# Shaping a nanobody against a DUF952 domain-containing protein

The target is a DUF952 domain-containing protein from Saccharomycetales.

Target sequence: MVLYKILNEAPAEAAKDGSVPASTVLPLTPLDAKDGFIHLSTGDQLEGTLNAFFSDSTSVVLLYIDAPNSKESPILEGKTGNRPDSIIKWDWVESRKTYFAHIYGNLTNGDITKVVSITKSGARWENLDL

Starting nanobody, numbered sequentially along the chain: QVQLVESGGGLVQPRGSLRLSCAASGFTFDGYITSWYRQAPGKEREMVSTIVIKTGITNYSDSVKGRFTISRDNAKNTVYLHMNSLKPEDTAVYYCNANAAGRNPWGQGTQVTVSS

Predicted structure:
């Protein structure tokens, strides 16, 4: 399945033009460092997360991350992408009343399949072209 | 000012054991993802083990799972890699990395050589 990391801007470490080694570690955001894991979203969770936490932004960057797909349990474990350096766990988020994927460990350039900028079309994030 | 210093590398026999240390100065680990990476000649640097300091959650590459253990001593501001059942394939320079917002320091590396 595809999971998404939302950033205000793409760090140099995320470049997919062949100039960055696959093992290059991406810097943590302040929130991820504070919480002790990297926050990810599913495609269905993006609009809600963007409106809750990125409402003041007119554009964001999405990092596309391949992850194991398990539809059998709300609590899943796996590893990131084609270079699985870190554990993905699905944790219950009480404020959202659902499970969100979190990376417990580093995200590397090789874990990212695609980098896309998206822009807010109006007053709200909606109709996302994923 | 912010530094990671690895130690504990050396020459070891196959099936032997070593403990690597990664000591932090200028910061504390508590808010970091701390990892051991290694790089053998002619190969890309690869992840060996990771610990999320805040939660204690660990991960290991498949090549070392069951043989290596990452641990921490917060009082000494130090992370360890306990290596058991060493193989010639484990020969590499081992690097410590700590990742936090705005900072991603690396140590200088310590050589581990496994030879008969």
């Amino acid at each position: 399945m595809v999971l998404y990391k939302i950033l205000n801007e793409a760090p140099a470490e995320a470049a997919k033009d062949g100039s960055v080694p696959a093992s290059t570690v991406l810097p943590l955001t302040p929130l991820d460092a504070k919480d002790g894991f990297i926050h990810l979203s599913t495609g269905d969770q993006l609009e809600g997360t963007l409106n809750a936490f990125f409402s003041d932004s007119t554009s964001v960057v999405l990092l596309y991350i391949d992850a194991p797909n398990s539809k059998e349990s709300p609590i899943l474990e796996g590893k990131t992408g084609n270079r699985p350096d870190s554990i993905i766990k699905w944790d219950w988020v009480e404020s959202r009343k659902t499970y969100f994927a979190h990376i417990y460990g580093n995200l590397t350039n090789g874990d990212i399949t695609k980098v896309v900028s998206i822009t807010k079309s109006g007053a709200r994030w909606e109709n996302l072209d994923l | 000012q912010v530094q990671l210093v690895e130690s504990g590398g050396g020459l070891v026999q196959p099936r032997g054991s070593l403990r690597l240390s990664c000591a932090a100065s200028g910061f504390t680990f508590d808010g970091y993802i701390t990892s051991w990476y290694r790089q053998a000649p002619g190969k890309e640097r690869e992840m060996v083990s990771t610990i999320v300091i805040k939660t204690g959650i660990t991960n290991y590459s498949d090549s070392v799972k069951g043989r290596f253990t990452i641990s921490r001593d917060n009082a000494k501001n130090t992370v360890y890699l306990h290596m058991n059942s060493l193989k010639p394939e484990d020969t590499a320079v081992y690097y410590c990395n700590a990742n936090a917002a705005g900072r991603n320091p690396w140590g200088q590396g310590t050589q581990v050589t496994v030879s008969s």

All structures here are computer models, and all effects on binding are predicted from them rather than measured.

## The CDR1 and CDR2 contacts

Does I33Y+S35D+A100S reduce the binder's affinity for the target?

Result: Yes, predicted affinity falls sharply. In the starting binder, Ile33 rests against target Leu28 and Gly105, Ser35 hydrogen-bonds to target Asn106, and Ala100 grazes target Leu28. The variant cannot be placed reliably. A bulky ring or a new charge may fit this patch poorly, and the starting design remains the incumbent, the best so far.

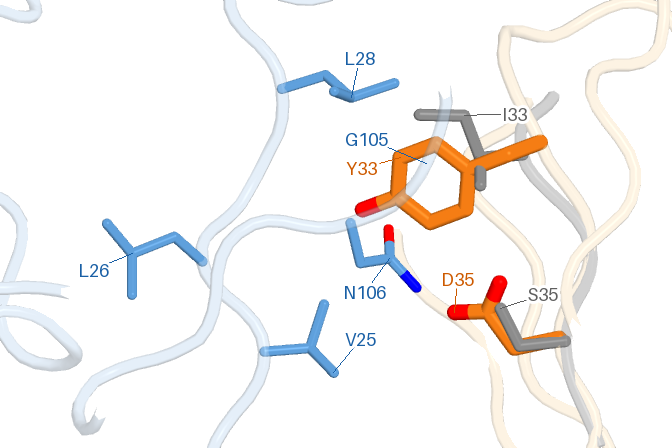
I33Y and S35D overlaid on the earlier pose, with old side chains in gray, new ones in orange and target residues, including Leu28, Gly105 and Asn106, in blue. Throughout, dashed lines are the polar contacts of just the one model drawn; the text goes by what most predictions agree on, which may be fewer bonds.

Briefly: what does K54T+A100Y do to binding?

Result: It impairs predicted binding, so neither mutation is kept. The binder's Lys54 lies along target Asp35 and Gly36 and hydrogen-bonds to the backbone of target Lys34. Threonine may be too short to do the same, or tyrosine too large for position 100, but there is no trustworthy pose to check.

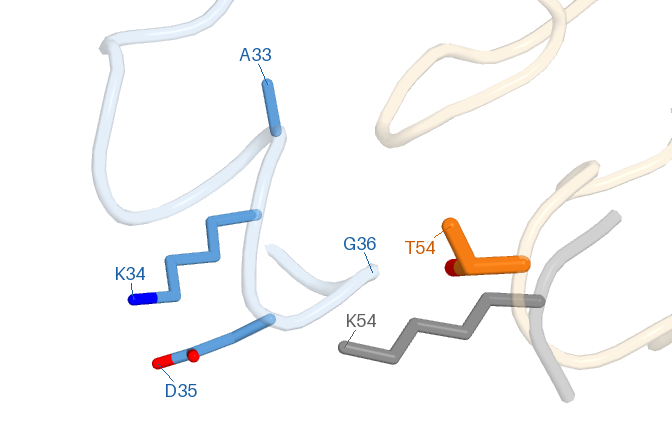
K54T beside target Ala33, Lys34, Asp35 and Gly36.

Is the S35N+I57R design a stronger binder than the incumbent?

Result: No, it is predicted to be far weaker and is dropped. It alters both the Ser35 hydroxyl that bonds to target Asn106 and the Ile57 side chain that leans on target Lys89 and Tyr104. Its pose is uncertain, though an arginine near that lysine could bring charge repulsion.

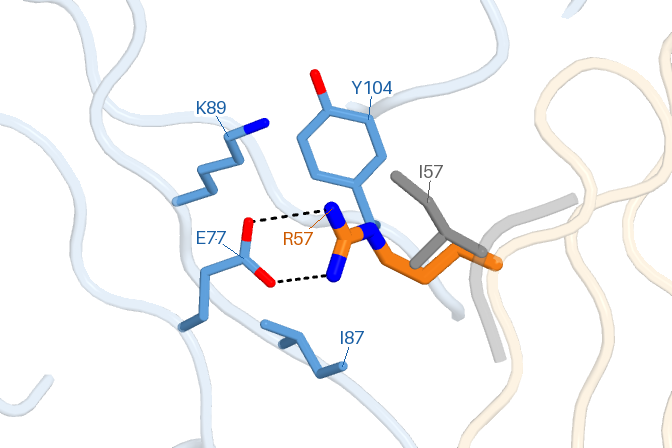
I57R with target Glu77, Ile87, Lys89 and Tyr104.

Does S35T+T55L lower affinity?

Result: No, computed affinity seems steady. The binder's Thr35 retains a hydroxyl and the hydrogen bond to target Asn106. Leu55 settles against target Gly36 and Tyr104, which Thr55 only brushes, while the salt bridge from binder Glu44 to target Arg83 disappears. Gain and loss may cancel, and the starting design stays.

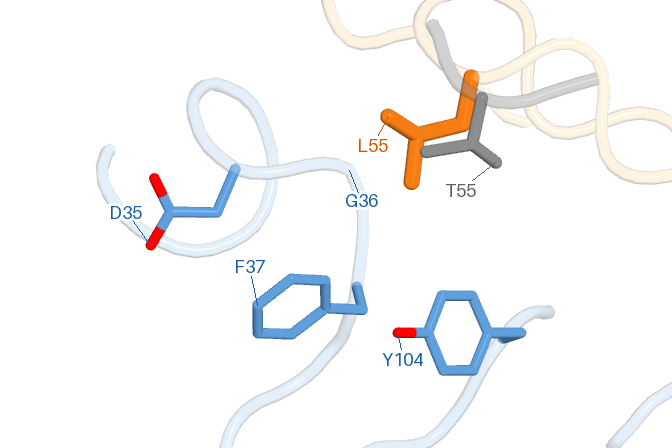
T55L near target Asp35, Gly36, Phe37 and Tyr104.

In short, how does G31N+T58I+A100T affect binding?

Result: It improves predicted binding, and all three mutations carry forward. The binder's Asn31 supplies a side chain to rest on target Ala33, which glycine hardly reaches. Ile58 still only skims target Ile87, and Thr100 lightly touches target Leu28 and Ala33. Elsewhere, binder Thr55 closes onto target Gly36 and Tyr104, while Asn99 loses its hydrogen bond to the target's Leu28 backbone. Better packing is a plausible cause, though no single mutation can take the credit.

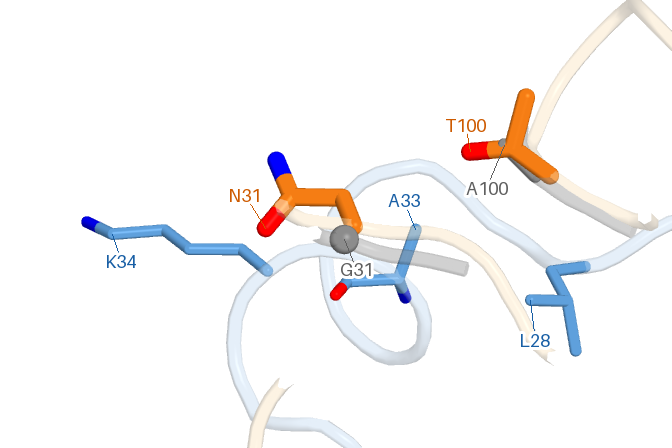
G31N and A100T with target Leu28, Ala33 and Lys34.

Does the S35V+I57L design bind more strongly than the new incumbent?

Result: No, it is modelled as much weaker and is discarded. In this incumbent, Ser35 only grazes target Asn106, while Ile57 lies against target Lys89 and Tyr104. Valine removes a hydroxyl and leucine moves a branch point. Either could matter, but no dependable pose emerges.

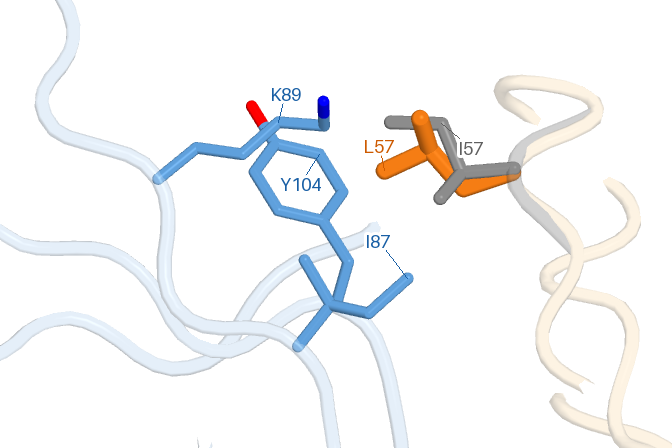
I57L overlaid on the earlier pose beside target Ile87, Lys89 and Tyr104.

Does S35K+T100I weaken the binder's hold on the target?

Result: Yes, predicted affinity drops steeply, and the incumbent stands. The binder's Ser35 sits just within reach of target Asn106, as Thr100 does of target Leu28 and Ala33. The new contacts are unresolved, but a long, charged lysine may not fit where serine does.

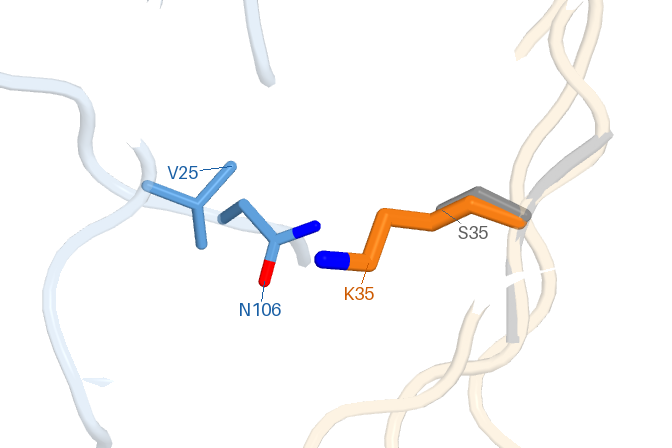
S35K overlaid on the earlier pose near target Val25 and Asn106.

Briefly: what does F29S+T55N mean for binding?

Result: Predicted binding improves, making this the incumbent. Binder position 29 has no stable target contact before or after. Asn55 keeps threonine's contact with target Tyr104 and turns simple packing on target Gly36 into a hydrogen bond with its backbone, a job that suits an amide. In the binder's CDR3, Asn99 meets target Pro27 and regains its bond to the Leu28 backbone, and Thr100 forms a backbone-to-backbone bond with that leucine. These bonds may explain the gain, although the mutations are not tested separately.

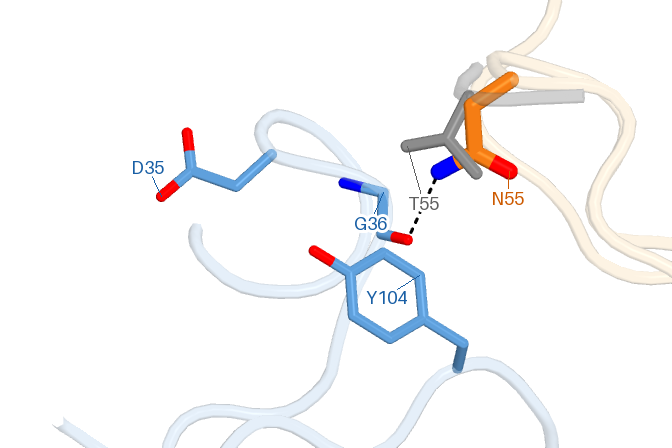
T55N with target Asp35, Gly36 and Tyr104.

Is the I33Y+V52T+N59Y design a tighter binder than the incumbent?

Result: No, it is expected to be far weaker and is set aside. In the incumbent, Ile33 covers target Leu28, Gly105 and Asn106, Val52 meets target Gly36 and Tyr104, and Asn59 lies on target Ser86 and Ile87. The variant has no reliable placement. The tyrosines may crowd these surfaces, and threonine adds polarity beside the target's aromatic ring.

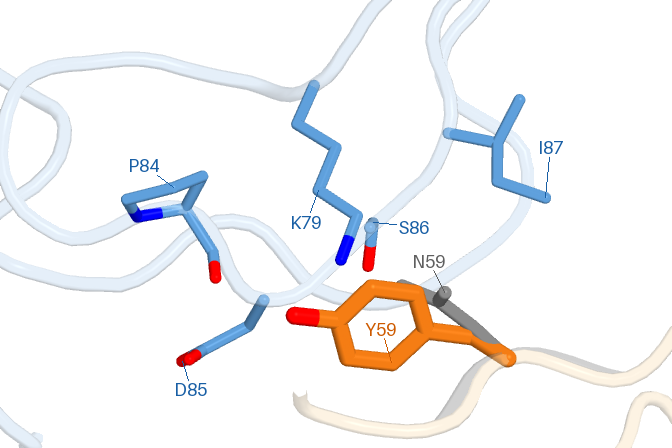
N59Y overlaid on the earlier pose near target Asp85, Ser86 and Ile87.

## CDR3 and its neighbours

Does I33S+I58V+N97T reduce affinity?

Result: Yes, computed affinity decreases greatly, so the incumbent stays. The binder's Ile58 only skims target Ile87, and Asn97 does little more with target Val25 and Asn106. Ile33 is more engaged, so lost hydrophobic contact with target Leu28 is a reasonable suspect, though the pose is too uncertain to confirm it.

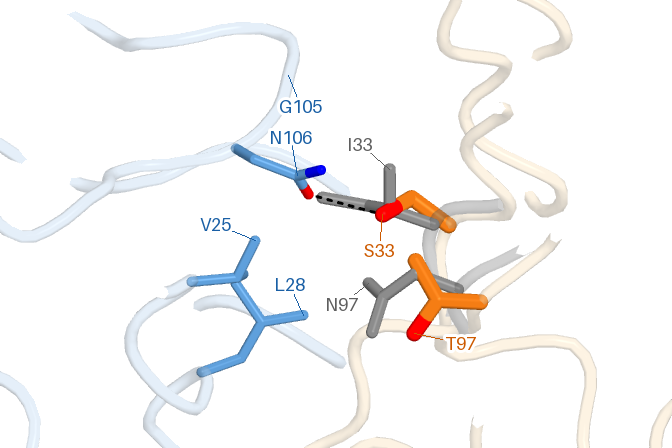
I33S and N97T with target Val25, Leu28, Gly105 and Asn106.

How does I58W+T100G change binding?

Result: It severely impairs predicted binding and is not kept. Despite its size, the binder's Trp58 only grazes target Ile87, just as isoleucine does. Gly100 loses the backbone hydrogen bond to target Leu28, and binder Glu44 loses its salt bridge to target Arg83. Glycine's flexibility may loosen CDR3, since a side chain can steady a bond that the backbone makes.

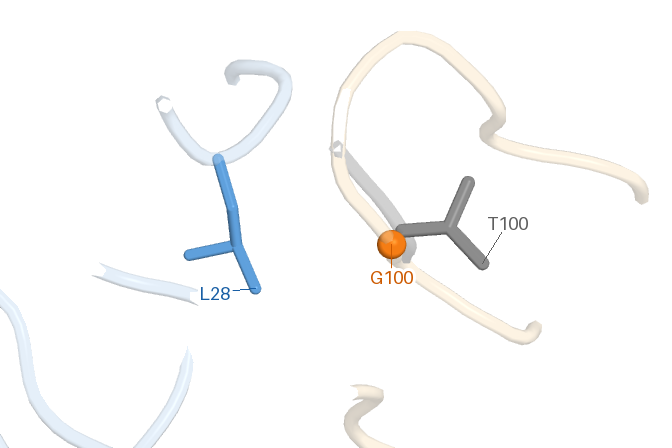
T100G beside target Leu28.

Is the G102R+R103H design stronger than the incumbent?

Result: No, it is predicted to be weaker and is dropped. The binder's Gly102 pairs backbone to backbone with target Leu28, and Arg103 brushes target Pro27, but neither replacement holds a lasting contact. Binder Thr100 also loses its bond to that leucine. At target Lys34, binder Asn31 gains a hydrogen bond to the backbone while Lys54 loses packing. The looser CDR3 attachment probably outweighs the new bond.

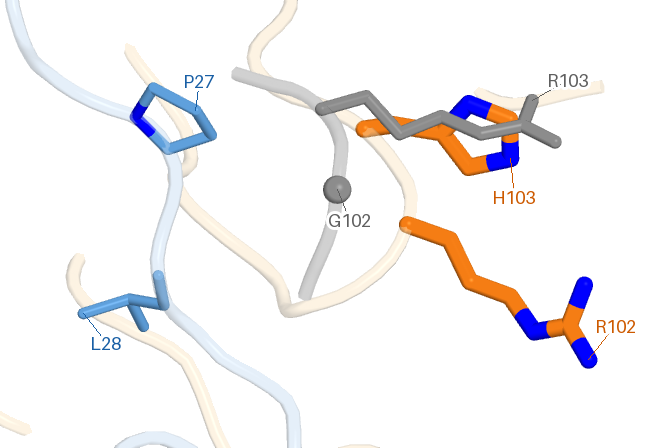
G102R and R103H near target Pro27 and Leu28.

Does N31T+N99D+A101G cost the binder affinity?

Result: Yes, the predicted loss is large, and the incumbent remains. The binder's Asn31 rests on target Ala33 and Ala101 on target Pro30, while Asn99 hydrogen-bonds to target Asn106 and the backbone of Leu26 and Leu28. No convincing pose is found for the variant. Aspartate has asparagine's shape but lacks its side-chain hydrogen-bond donor, which could break this network.

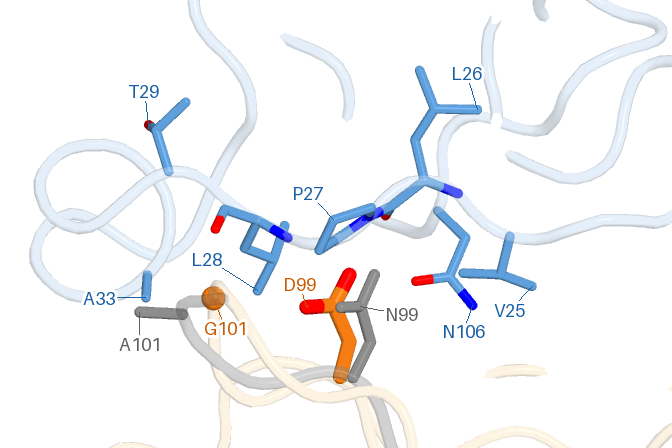
N99D and A101G overlaid on the earlier pose near target Leu26, Pro27, Leu28 and Asn106.

Briefly: how does binding respond to T50N+G102E?

Result: It improves in the prediction, and both mutations join the incumbent. The binder's Thr50 grazes target Asp85, Gly105 and Asn106, whereas Asn50 grazes only the last. Glu102 gives up glycine's backbone bond to target Leu28. Binder Asn31 gains contact with target Lys34, and Met47 shifts from target Asp85 to Pro84. Meanwhile, binder Tyr37 leaves target Val25, and Glu44 loses its salt bridge with target Arg83. These contacts do not readily explain the improvement.

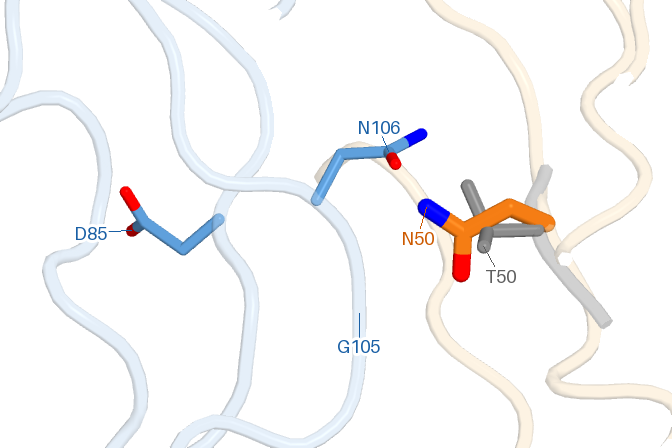
T50N with target Asp85, Gly105 and Asn106.

Does the S35Y+N99L design bind more tightly than the incumbent?

Result: No, its modelled binding is far weaker, and it is discarded. The incumbent's Ser35 and Asn99 both hydrogen-bond to target Asn106. Leucine's side chain cannot do so, and tyrosine carries its hydroxyl much farther out than serine. The variant's placement is unclear, but this polar cluster probably suffers.

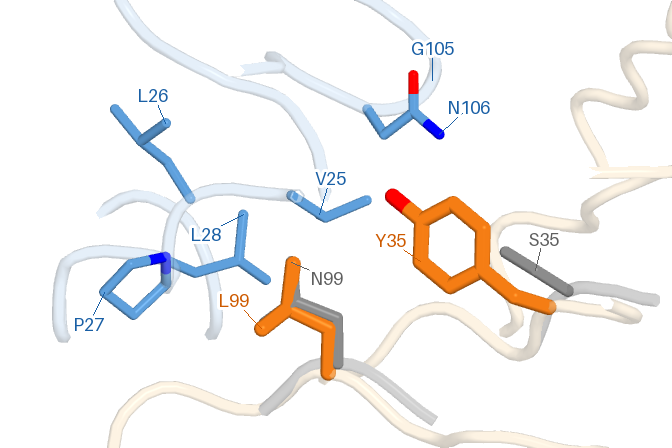
N99L and S35Y among target residues including Val25, Leu26, Leu28 and Asn106.

## Across the CDR loops

Does N31L+N99V lower affinity for the target?

Result: Yes, predicted affinity falls a long way, leaving the incumbent in place. The binder's Asn31 lies against target Ala33 and Lys34, and Asn99 against target Val25 and Leu28. Those largely hydrophobic neighbours might seem to invite greasy side chains, but valine cannot reproduce Asn99's side-chain hydrogen bonding. Without a reliable pose, that explanation remains an inference.

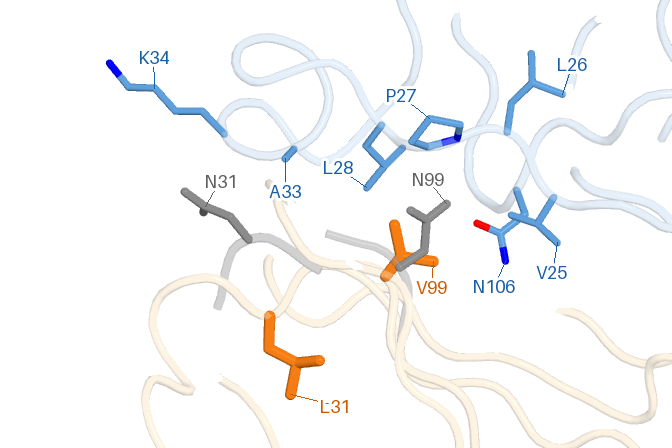
N99V and N31L overlaid on the earlier pose near target Val25, Leu28, Ala33, Lys34 and Asn106.

In short, what does I33L+I57T+T100S do to binding?

Result: It greatly impairs computed binding and is not adopted. The binder's Leu33 still meets target Gly105 and Asn106 but loses Leu28. Thr57 stays on target Tyr104, and Ser100 remains marginal. Binder Lys54 loses its bond to the target's Lys34 backbone and its contact with Gly36. Binder Tyr37 gains a hydrogen bond to target Asn106, Asn59 reaches target Ile87, and Met47 moves back to target Asp85, apparently without compensating. Side-chain shape seems to matter even in mild substitutions.

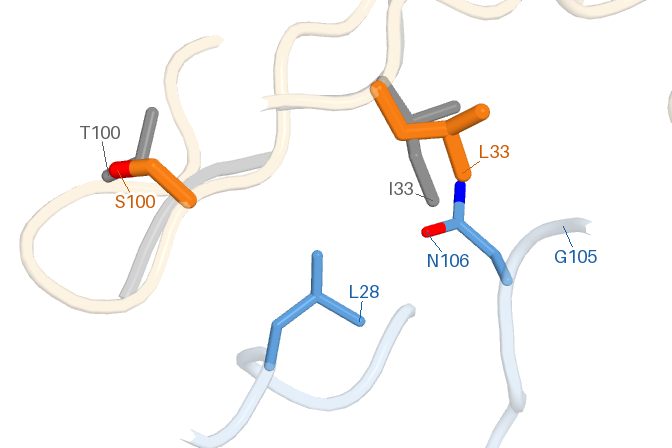
I33L and T100S with target Leu28, Gly105 and Asn106.

Is the S29L+D30N design a stronger binder than the incumbent?

Result: No, it is predicted to be much weaker and is dropped. Neither Ser29 nor Asp30 of the binder consistently touches the target, and the variant cannot be positioned with confidence. Contacts offer no explanation, though a change in CDR1 shape is possible.

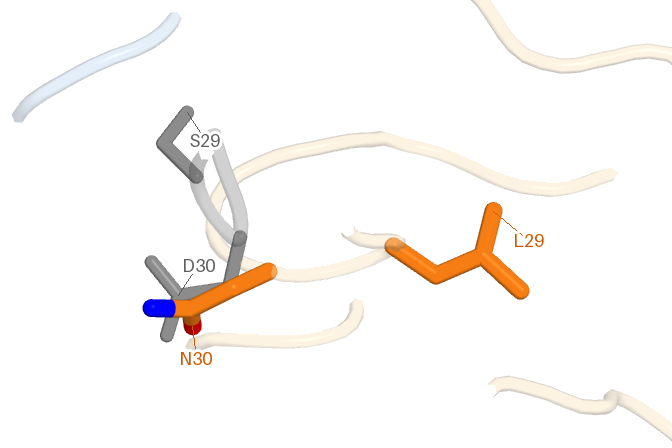
S29L and D30N overlaid on the earlier pose, with no target residue close enough to draw.

## The whole interface

The best design carries F29S+G31N+T50N+T55N+T58I+A100T+G102E. Its interface is modelled with confidence, and it is predicted to bind far better than the starting nanobody.

Final sequence: QVQLVESGGGLVQPRGSLRLSCAASGFTSDNYITSWYRQAPGKEREMVSNIVIKNGIINYSDSVKGRFTISRDNAKNTVYLHMNSLKPEDTAVYYCNANTAERNPWGQGTQVTVSS

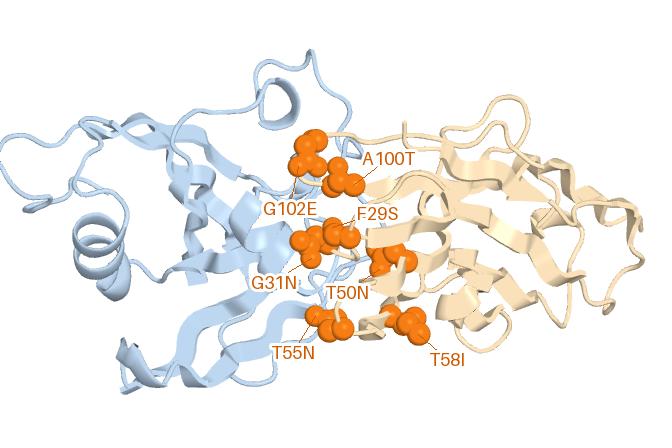
The final complex, with the target in pale blue, the binder in pale orange and side chains that differ from the start as orange spheres.

The predictions favor a binder that hydrogen-bonds to the target's exposed backbone: Asn99 to target Leu26 and Leu28, Lys54 to target Lys34, and Asn55 to target Gly36. Target Asn106 is best met by the amide of binder Asn99 and a small hydroxyl at position 35, where threonine appears tolerable in place of serine.

Around these bonds, the models favor compact, branched hydrophobic side chains, with binder Ile33 on target Leu28 and Gly105, and Val52 and Ile57 on target Tyr104. The remaining contacts come from binder Asn31 on target Ala33 and Lys34, Met47 on target Pro84, Asn59 on target Ser86 and the Tyr104 backbone, and Ala101 on target Pro30.

Because every design combines mutations, advice on single positions is tentative. Still, the predictions argue against replacing binder Ile33, Ile57 or Asn99, putting anything but a small hydroxyl side chain at 35, or using glycine at 100. They also suggest care with CDR1 positions 29 and 30, even though neither holds a steady contact with the target.